Target, a DUF1579 domain-containing protein from Emticicia: MAQKHPGTFFLDIVERFFFNKIMENLDAKRTQLEKFVGKWTTVGQILPTSNKAGADIRGHESYEWLEGEYFLLHNSEIEMGDHHQRTLEVFSFEAQENHFMTQFYDNTGNSGQFQVTLMDDLWIFRGETLLFKGGFSENDTVFAGVWEQLNQEKVWAPYMHIKLVKEV

Starting binder, a nanobody (VHH): EVQLVESGGGLVQPGGSLTLSCAASGFISRPLGMAWYRQAPGKKRELVAFIINSGSTGYMDSVKGRFTISRDNAKNSVYLQMNSLRAEDTAVYYCAAVVGPPFYISWGQGTLVTVSS

A model of the two together, with the target as the first chain:
Amino acid sequence: MAQKHPGTFFLDIVERFFFNKIMENLDAKRTQLEKFVGKWTTVGQILPTSNKAGADIRGHESYEWLEGEYFLLHNSEIEMGDHHQRTLEVFSFEAQENHFMTQFYDNTGNSGQFQVTLMDDLWIFRGETLLFKGGFSENDTVFAGVWEQLNQEKVWAPYMHIKLVKEV
Amino acid sequence: EVQLVESGGGLVQPGGSLTLSCAASGFISRPLGMAWYRQAPGKKRELVAFIINSGSTGYMDSVKGRFTISRDNAKNSVYLQMNSLRAEDTAVYYCAAVVGPPFYISWGQGTLVTVSS
Repeated sequence: MAQKHPGTFFLDIVERFFFNKIMENLDAKRTQLEKFVGKWTTVGQILPTSNKAGADIRGHESYEWLEGEYFLLHNSEIEMGDHHQRTLEVFSFEAQENHFMTQFYDNTGNSGQFQVTLMDDLWIFRGETLLFKGGFSENDTVFAGVWEQLNQEKVWAPYMHIKLVKEV
Repeated sequence: EVQLVESGGGLVQPGGSLTLSCAASGFISRPLGMAWYRQAPGKKRELVAFIINSGSTGYMDSVKGRFTISRDNAKNSVYLQMNSLRAEDTAVYYCAAVVGPPFYISWGQGTLVTVSS
């Protein structure tokens, strides 16, 4: 939450314009993340492999702004077969246009981050061994995509399909 | 902490040109916006030109058409090309970067530009 605003001081016109342009750029990033805001029902599947049966994914997601709208908070609660997973994830803005960063923490003690980019309506979350590609559809009421995992042979392979459907 | 290092100031005749450079370094990847300010003797510090992350720029009226701000995103550097310099452009020029949140302005040490015949 900003403790000082350019509009609360005597600034010349050019300096006010400077800070206003900064705020407009931040507002554009807020608009891009706003599509996530709300509660979602999660469905999906872990894909089977030659050695392992797949599993169903069910759960819920919520996205909401931390007061001030500089950080988007994502809470996830899902079941993957017999495994219950709770994840807290925080989105922050990157300086580059269409770029974001996330930090996540889960109930198994794992944590990490994703570099997030938006390219032509495609949302890409990139980590060291995980890659998500997906997007919004149905007037932004569906968000769906595919997680890929880097295997021990250093080959990217799809391993999980997910679909979020916005709740009323 | 962001550090800003200006260079390129000096003595120049009226009608001449100079290019000021500012390199930003520190623990942030890129400031939200960068600007050149100046302060002449006996005057308040004033914003001369700015550039924000989107590439949008702005200038004070007295320098429009003579000064151009530009940026090298890979180096976190900003430049001020100053053409058709006048005596009233004499000042210490400061690089500034807006960082945050929380928002604050980081300042360089300044570089002197003297326009004199």

The site centred on a helical stretch of the target, where V14, F18, F19, I22 and L26 offered a hydrophobic surface beside charged E15 and K21. Binder A35, L47, F50, I52 and V98 gathered around target F18, and framework Y37 hydrogen-bonded to target E15. In the target's loops, Y70 met CDR3, and A95 met CDR1 and CDR2.

Numbering is sequential along each chain and follows no antibody scheme. All structures and outcomes here were computed, with nothing measured. Each design was built on and compared with the reference, the best binder up to that point.

S54D/F103L strengthened predicted binding and became the reference. Binder S54 had only grazed target N25, whereas D54 hydrogen-bonded to it and formed a salt bridge with target K21. Binder L103 kept the phenylalanine's contact with target L26 but lost Y70. The new charge pair was a plausible source of the gain, though neither substitution was tried alone.

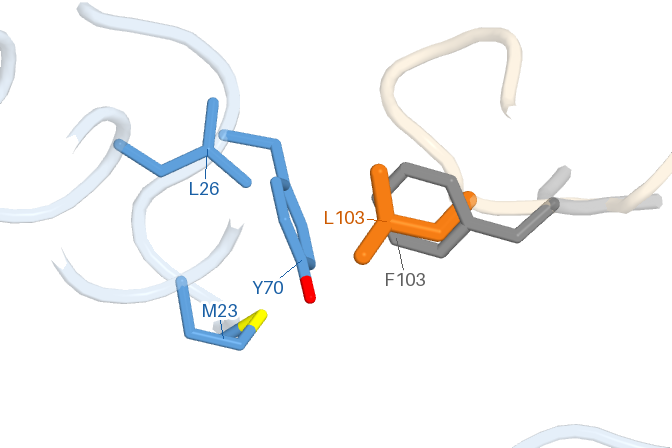
F103L near target M23, L26 and Y70, with the old side chain gray, the new one orange and target residues blue. Throughout, dashed lines are the polar contacts of just the one model drawn; the discussion ignores those that don't recur across predictions.

Under L32W/I105F, the modelled interface became neither stronger nor weaker, and the reference stayed. Binder L32 had touched target I22 and L26; the larger W32 also reached N25, K29, F93, E94 and A95. Binder F105 exchanged target F19 for F18, and binder V98 lost F19 too. A gain at one position may have cancelled a loss at the other.

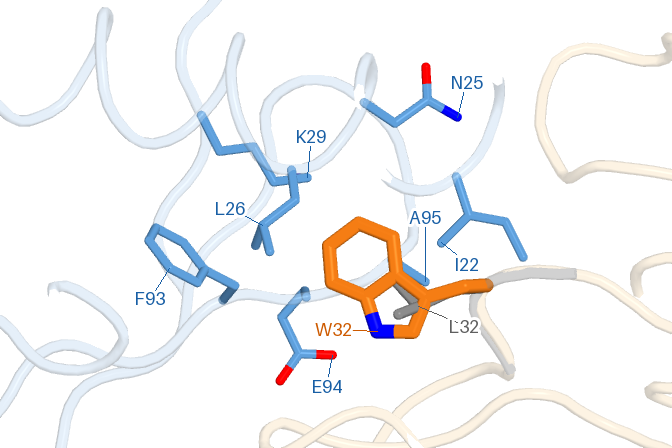
L32W among target I22, N25, L26, K29, F93, E94 and A95.

With F50S/P101V, predicted binding went down, and the pair was dropped. Binder F50 had covered target V14, F17 and F18, but the small, polar serine reached only F18, and the salt bridge from binder D54 to target K21 disappeared. Binder V101 stayed against target Y70 and added a backbone hydrogen bond, apparently too little compensation.

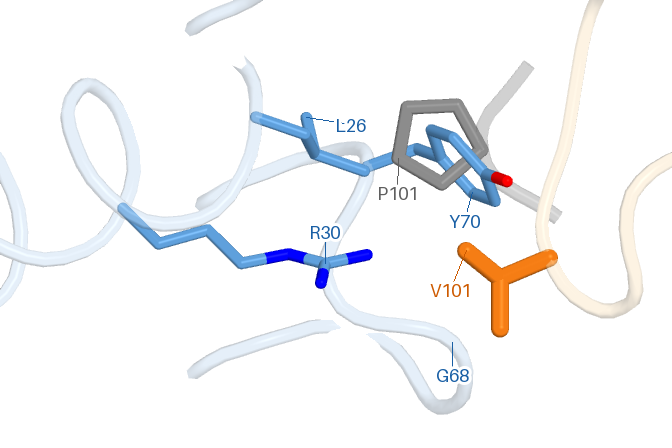
P101V near target L26, R30, G68 and Y70, with the old binder laid onto the new pose.

Carrying L103V, the modelled complex appeared about as stable as the reference, so L103 stayed. The leucine had rested against target L26, while the shorter valine only skimmed target K4, M23 and L26. That packing seemed to contribute little.

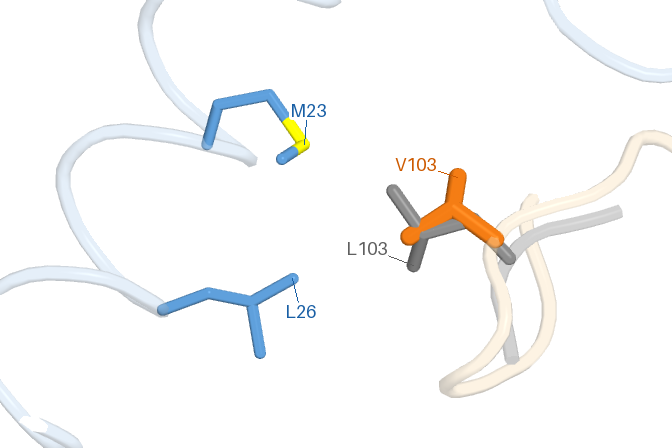
L103V beside target M23 and L26.

The V98W variant was predicted to be a severely impaired binder and was discarded. Binder V98 had nestled against target F18, F19 and I22. The variant could not be placed reliably on the target, so its contacts were unknown, but an indole probably could not fit that space.

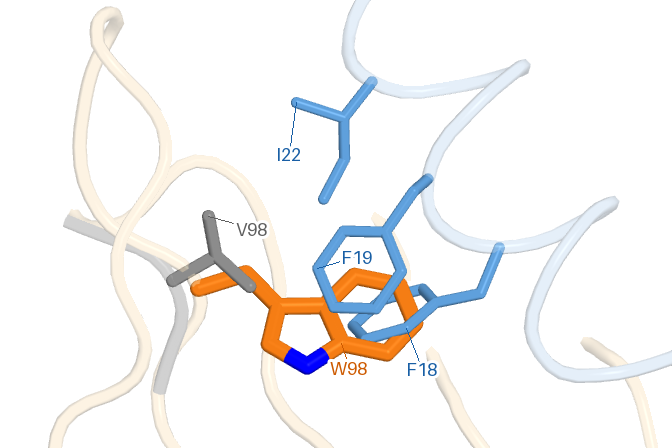
V98W against target F18, F19 and I22, with the variant laid onto the earlier design's pose.

R30H/P102I rendered the binder less potent in predicted binding and was not kept. In CDR1, R30 had lightly touched target A95 and Q96, and H30 settled against A95. In CDR3, I102 brushed target Y70, where proline had made no lasting contact. These contacts did not explain the loss.

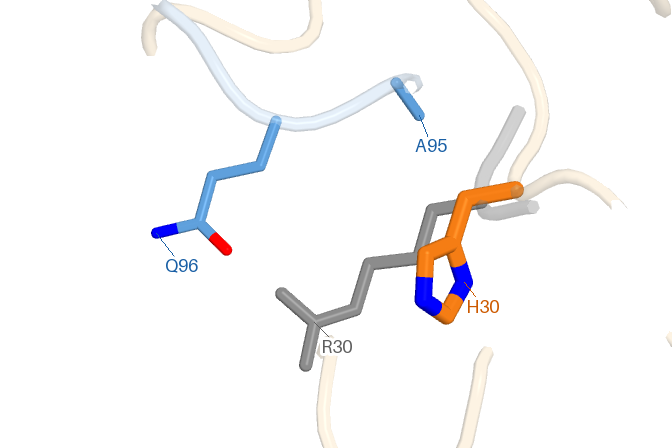
R30H beside target A95 and Q96.

P31I strengthened predicted binding and was carried forward. Both residues at this CDR1 position merely grazed target A95, but nearby binder S29 gained a backbone-to-backbone hydrogen bond with it. Removing the proline's constraint may have let the loop settle into that pairing.

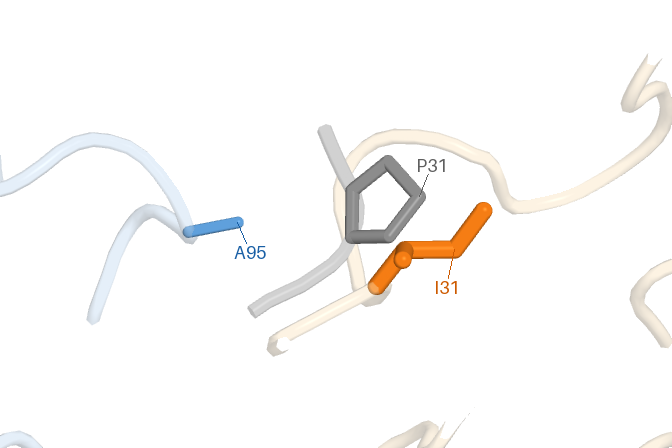
P31I beside target A95.

Under L32N/L103G, the computed interface became weaker, and both leucines were retained. Binder N32 still met target I22, but offered a polar amide to a hydrophobic side chain. Binder G103 lost the leucine's contact with target M23 and may have loosened CDR3. Either substitution could have been responsible.

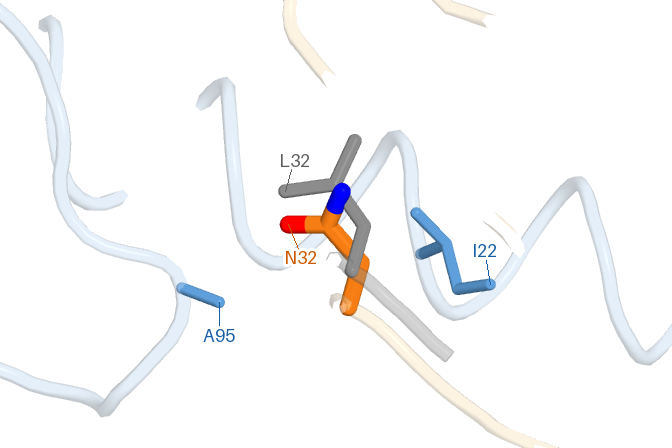
L32N near target I22 and A95.

With L32W/Y104W, predicted binding went up, and this became the reference. Binder L32 had met only target I22, while W32 also spanned helical N25, L26 and K29, strand residue F93 and loop residue A95. Binder Y104 had skimmed target A2, and W104 found no stable partner. The contacts pointed to W32, this time alongside an unchanged I105, though its effect was not isolated.

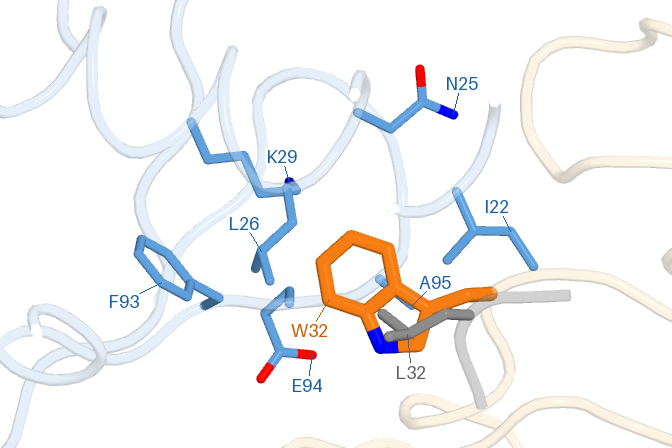
L32W surrounded by target I22, N25, L26, K29, F93, E94 and A95.

Carrying I105W, the modelled complex appeared less stable than the reference, which was kept. Binder W105 preserved the isoleucine's contact with target F19 and added P6, F18 and a backbone hydrogen bond with K4. However, binder L47 lost target F18, suggesting that the bulky ring gained its contacts by disturbing the central packing.

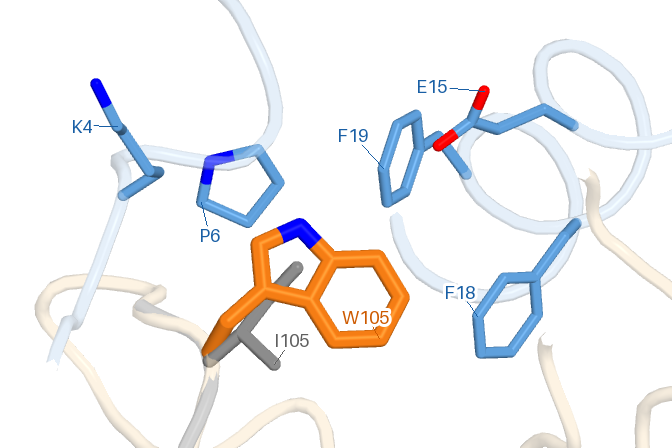
I105W among target K4, P6, E15, F18 and F19.

The verdict on L103I was an equivalent binder by prediction, and it was not adopted. Binder L103 had only brushed target I22 and M23, and isoleucine was similarly loose against H5 and M23. This peripheral position seemed indifferent to how an aliphatic side chain branched.

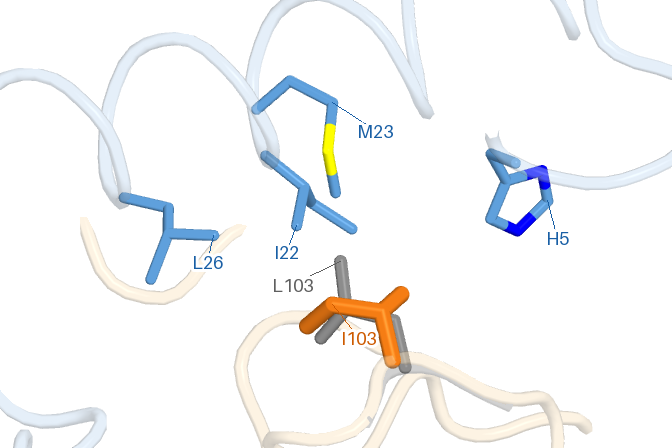
L103I near target H5, I22, M23 and L26.

S29N/P101Y left the binder with lower expected affinity and was set aside. Binder Y101 kept target Y70 and added packing and a hydrogen bond to the backbone of F93, while binder W107 gained target M1. But binder N29 lost the serine's backbone hydrogen bond with target A95, which may have outweighed those additions. Losing the CDR3 proline could also have cost something.

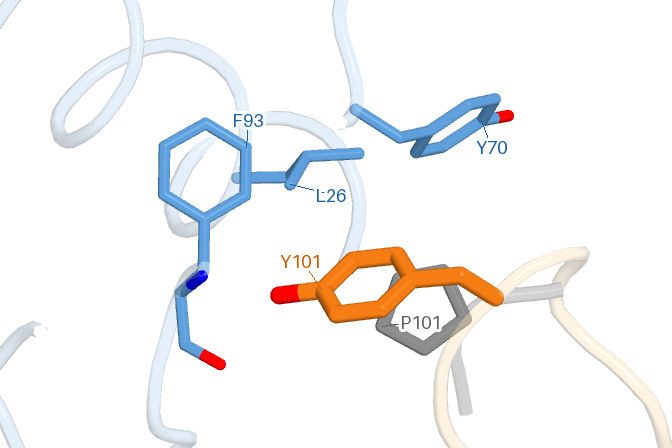
P101Y beside target L26, Y70 and F93.

N53T strengthened computed binding and joined the reference. In CDR2, threonine preserved the asparagine's hydrogen bond to the backbone of target A95 and also pressed against that residue. Its methyl group probably supplied a small nonpolar surface suited to alanine.

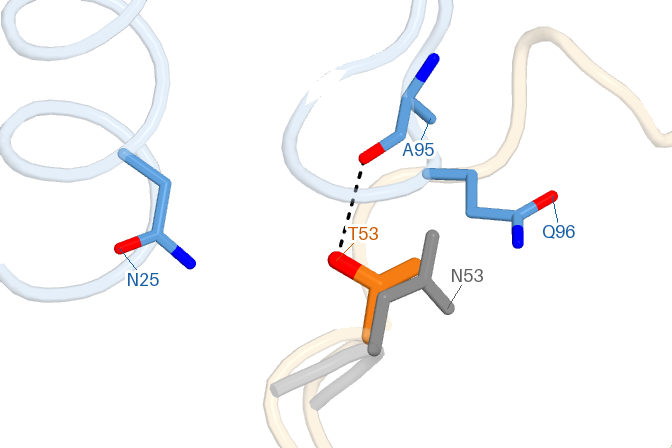
N53T near target N25, A95 and Q96.

Under W32F/A35Y, the predicted interface became far weaker, and the pair was rejected. No dependable binding arrangement emerged. Binder A35 had sat directly against target F18, so tyrosine probably overfilled that space, while phenylalanine may have covered less of the patch held by binder W32. The two effects could not be separated.

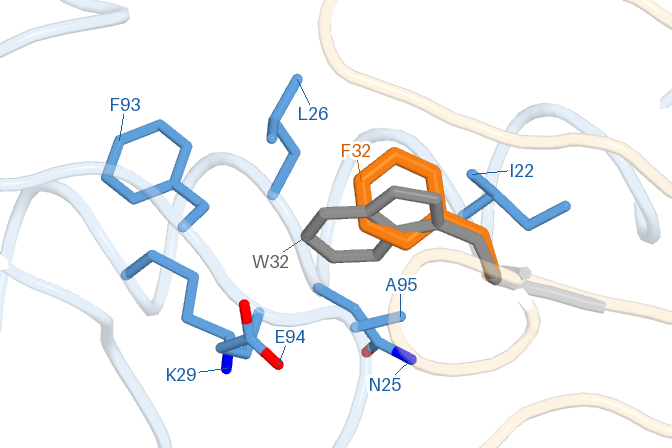
W32F among target I22, N25, L26, K29, F93, E94 and A95, with the variant laid onto the earlier design's pose.

With W104L, predicted binding stayed put, as did the reference. Binder W104 had by now come to lie against target Q3 and K4. Leucine gave up those contacts, while neighbouring binder L103 gained target I22. The indole at 104 thus seemed dispensable, consistent with W32 having supplied the earlier gain.

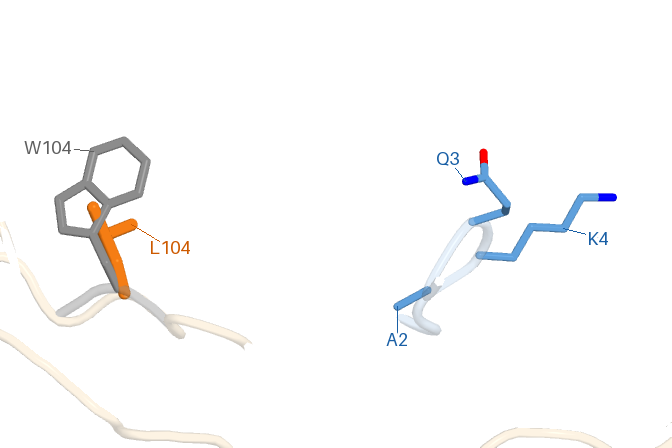
W104L beside target A2, Q3 and K4.

G33M rendered the binder far less potent in predicted binding and was discarded. Binder G33, in CDR1, had lain just within reach of target F18 and I22. The variant yielded no trustworthy complex, plausibly because a long side chain had no room between the binder's backbone and the helix.

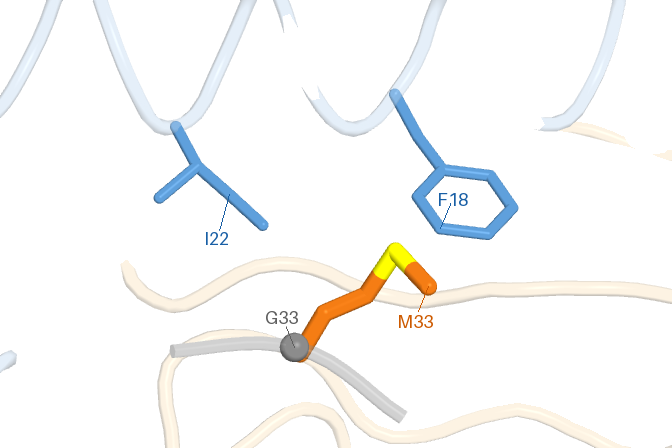
G33M against target F18 and I22, with the variant laid onto the earlier design's pose.

The best design overall carried P31I/L32W/N53T/S54D/F103L/Y104W. Its interface was modelled with confidence, and it was predicted to bind far better than the start.

Final binder: EVQLVESGGGLVQPGGSLTLSCAASGFISRIWGMAWYRQAPGKKRELVAFIITDGSTGYMDSVKGRFTISRDNAKNSVYLQMNSLRAEDTAVYYCAAVVGPPLWISWGQGTLVTVSS

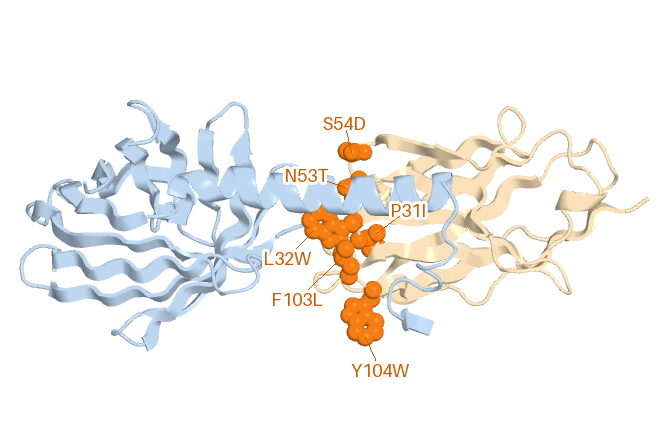
The whole final complex, with the target pale blue, the binder pale orange and side chains that differ from the start as orange spheres.

The predictions favored a close hydrophobic fit around target F18, F19 and I22. On the binder, that meant very small residues at 33 and 35, aliphatic L47, I52, V98 and I105, and an aromatic F50. The place that suited a large ring was binder position 32, where tryptophan reached from the target's helix to F93 and A95.

Around this core, the favored designs matched polar groups: binder Y37 with target E15, an acidic binder D54 with target K21 and N25, and binder T53 and the S29 backbone with the backbone of target A95. Isoleucine was preferred to proline at binder position 31. The final model also paired the backbones of binder I105 and W107 with target Q3 and M1. Binder position 103 accepted leucine, valine or isoleucine, and 104 tryptophan or leucine.

The predictions argued most strongly against bulk at binder positions 33 and 98, and probably 35, and plainly against tryptophan at 105. Designs with small polar residues at 32 or 50, glycine at 103 or a replacement for P101 also fared worse, although each carried another substitution. Added contacts did not pay when existing packing on the helix or the backbone pairing with target A95 was lost.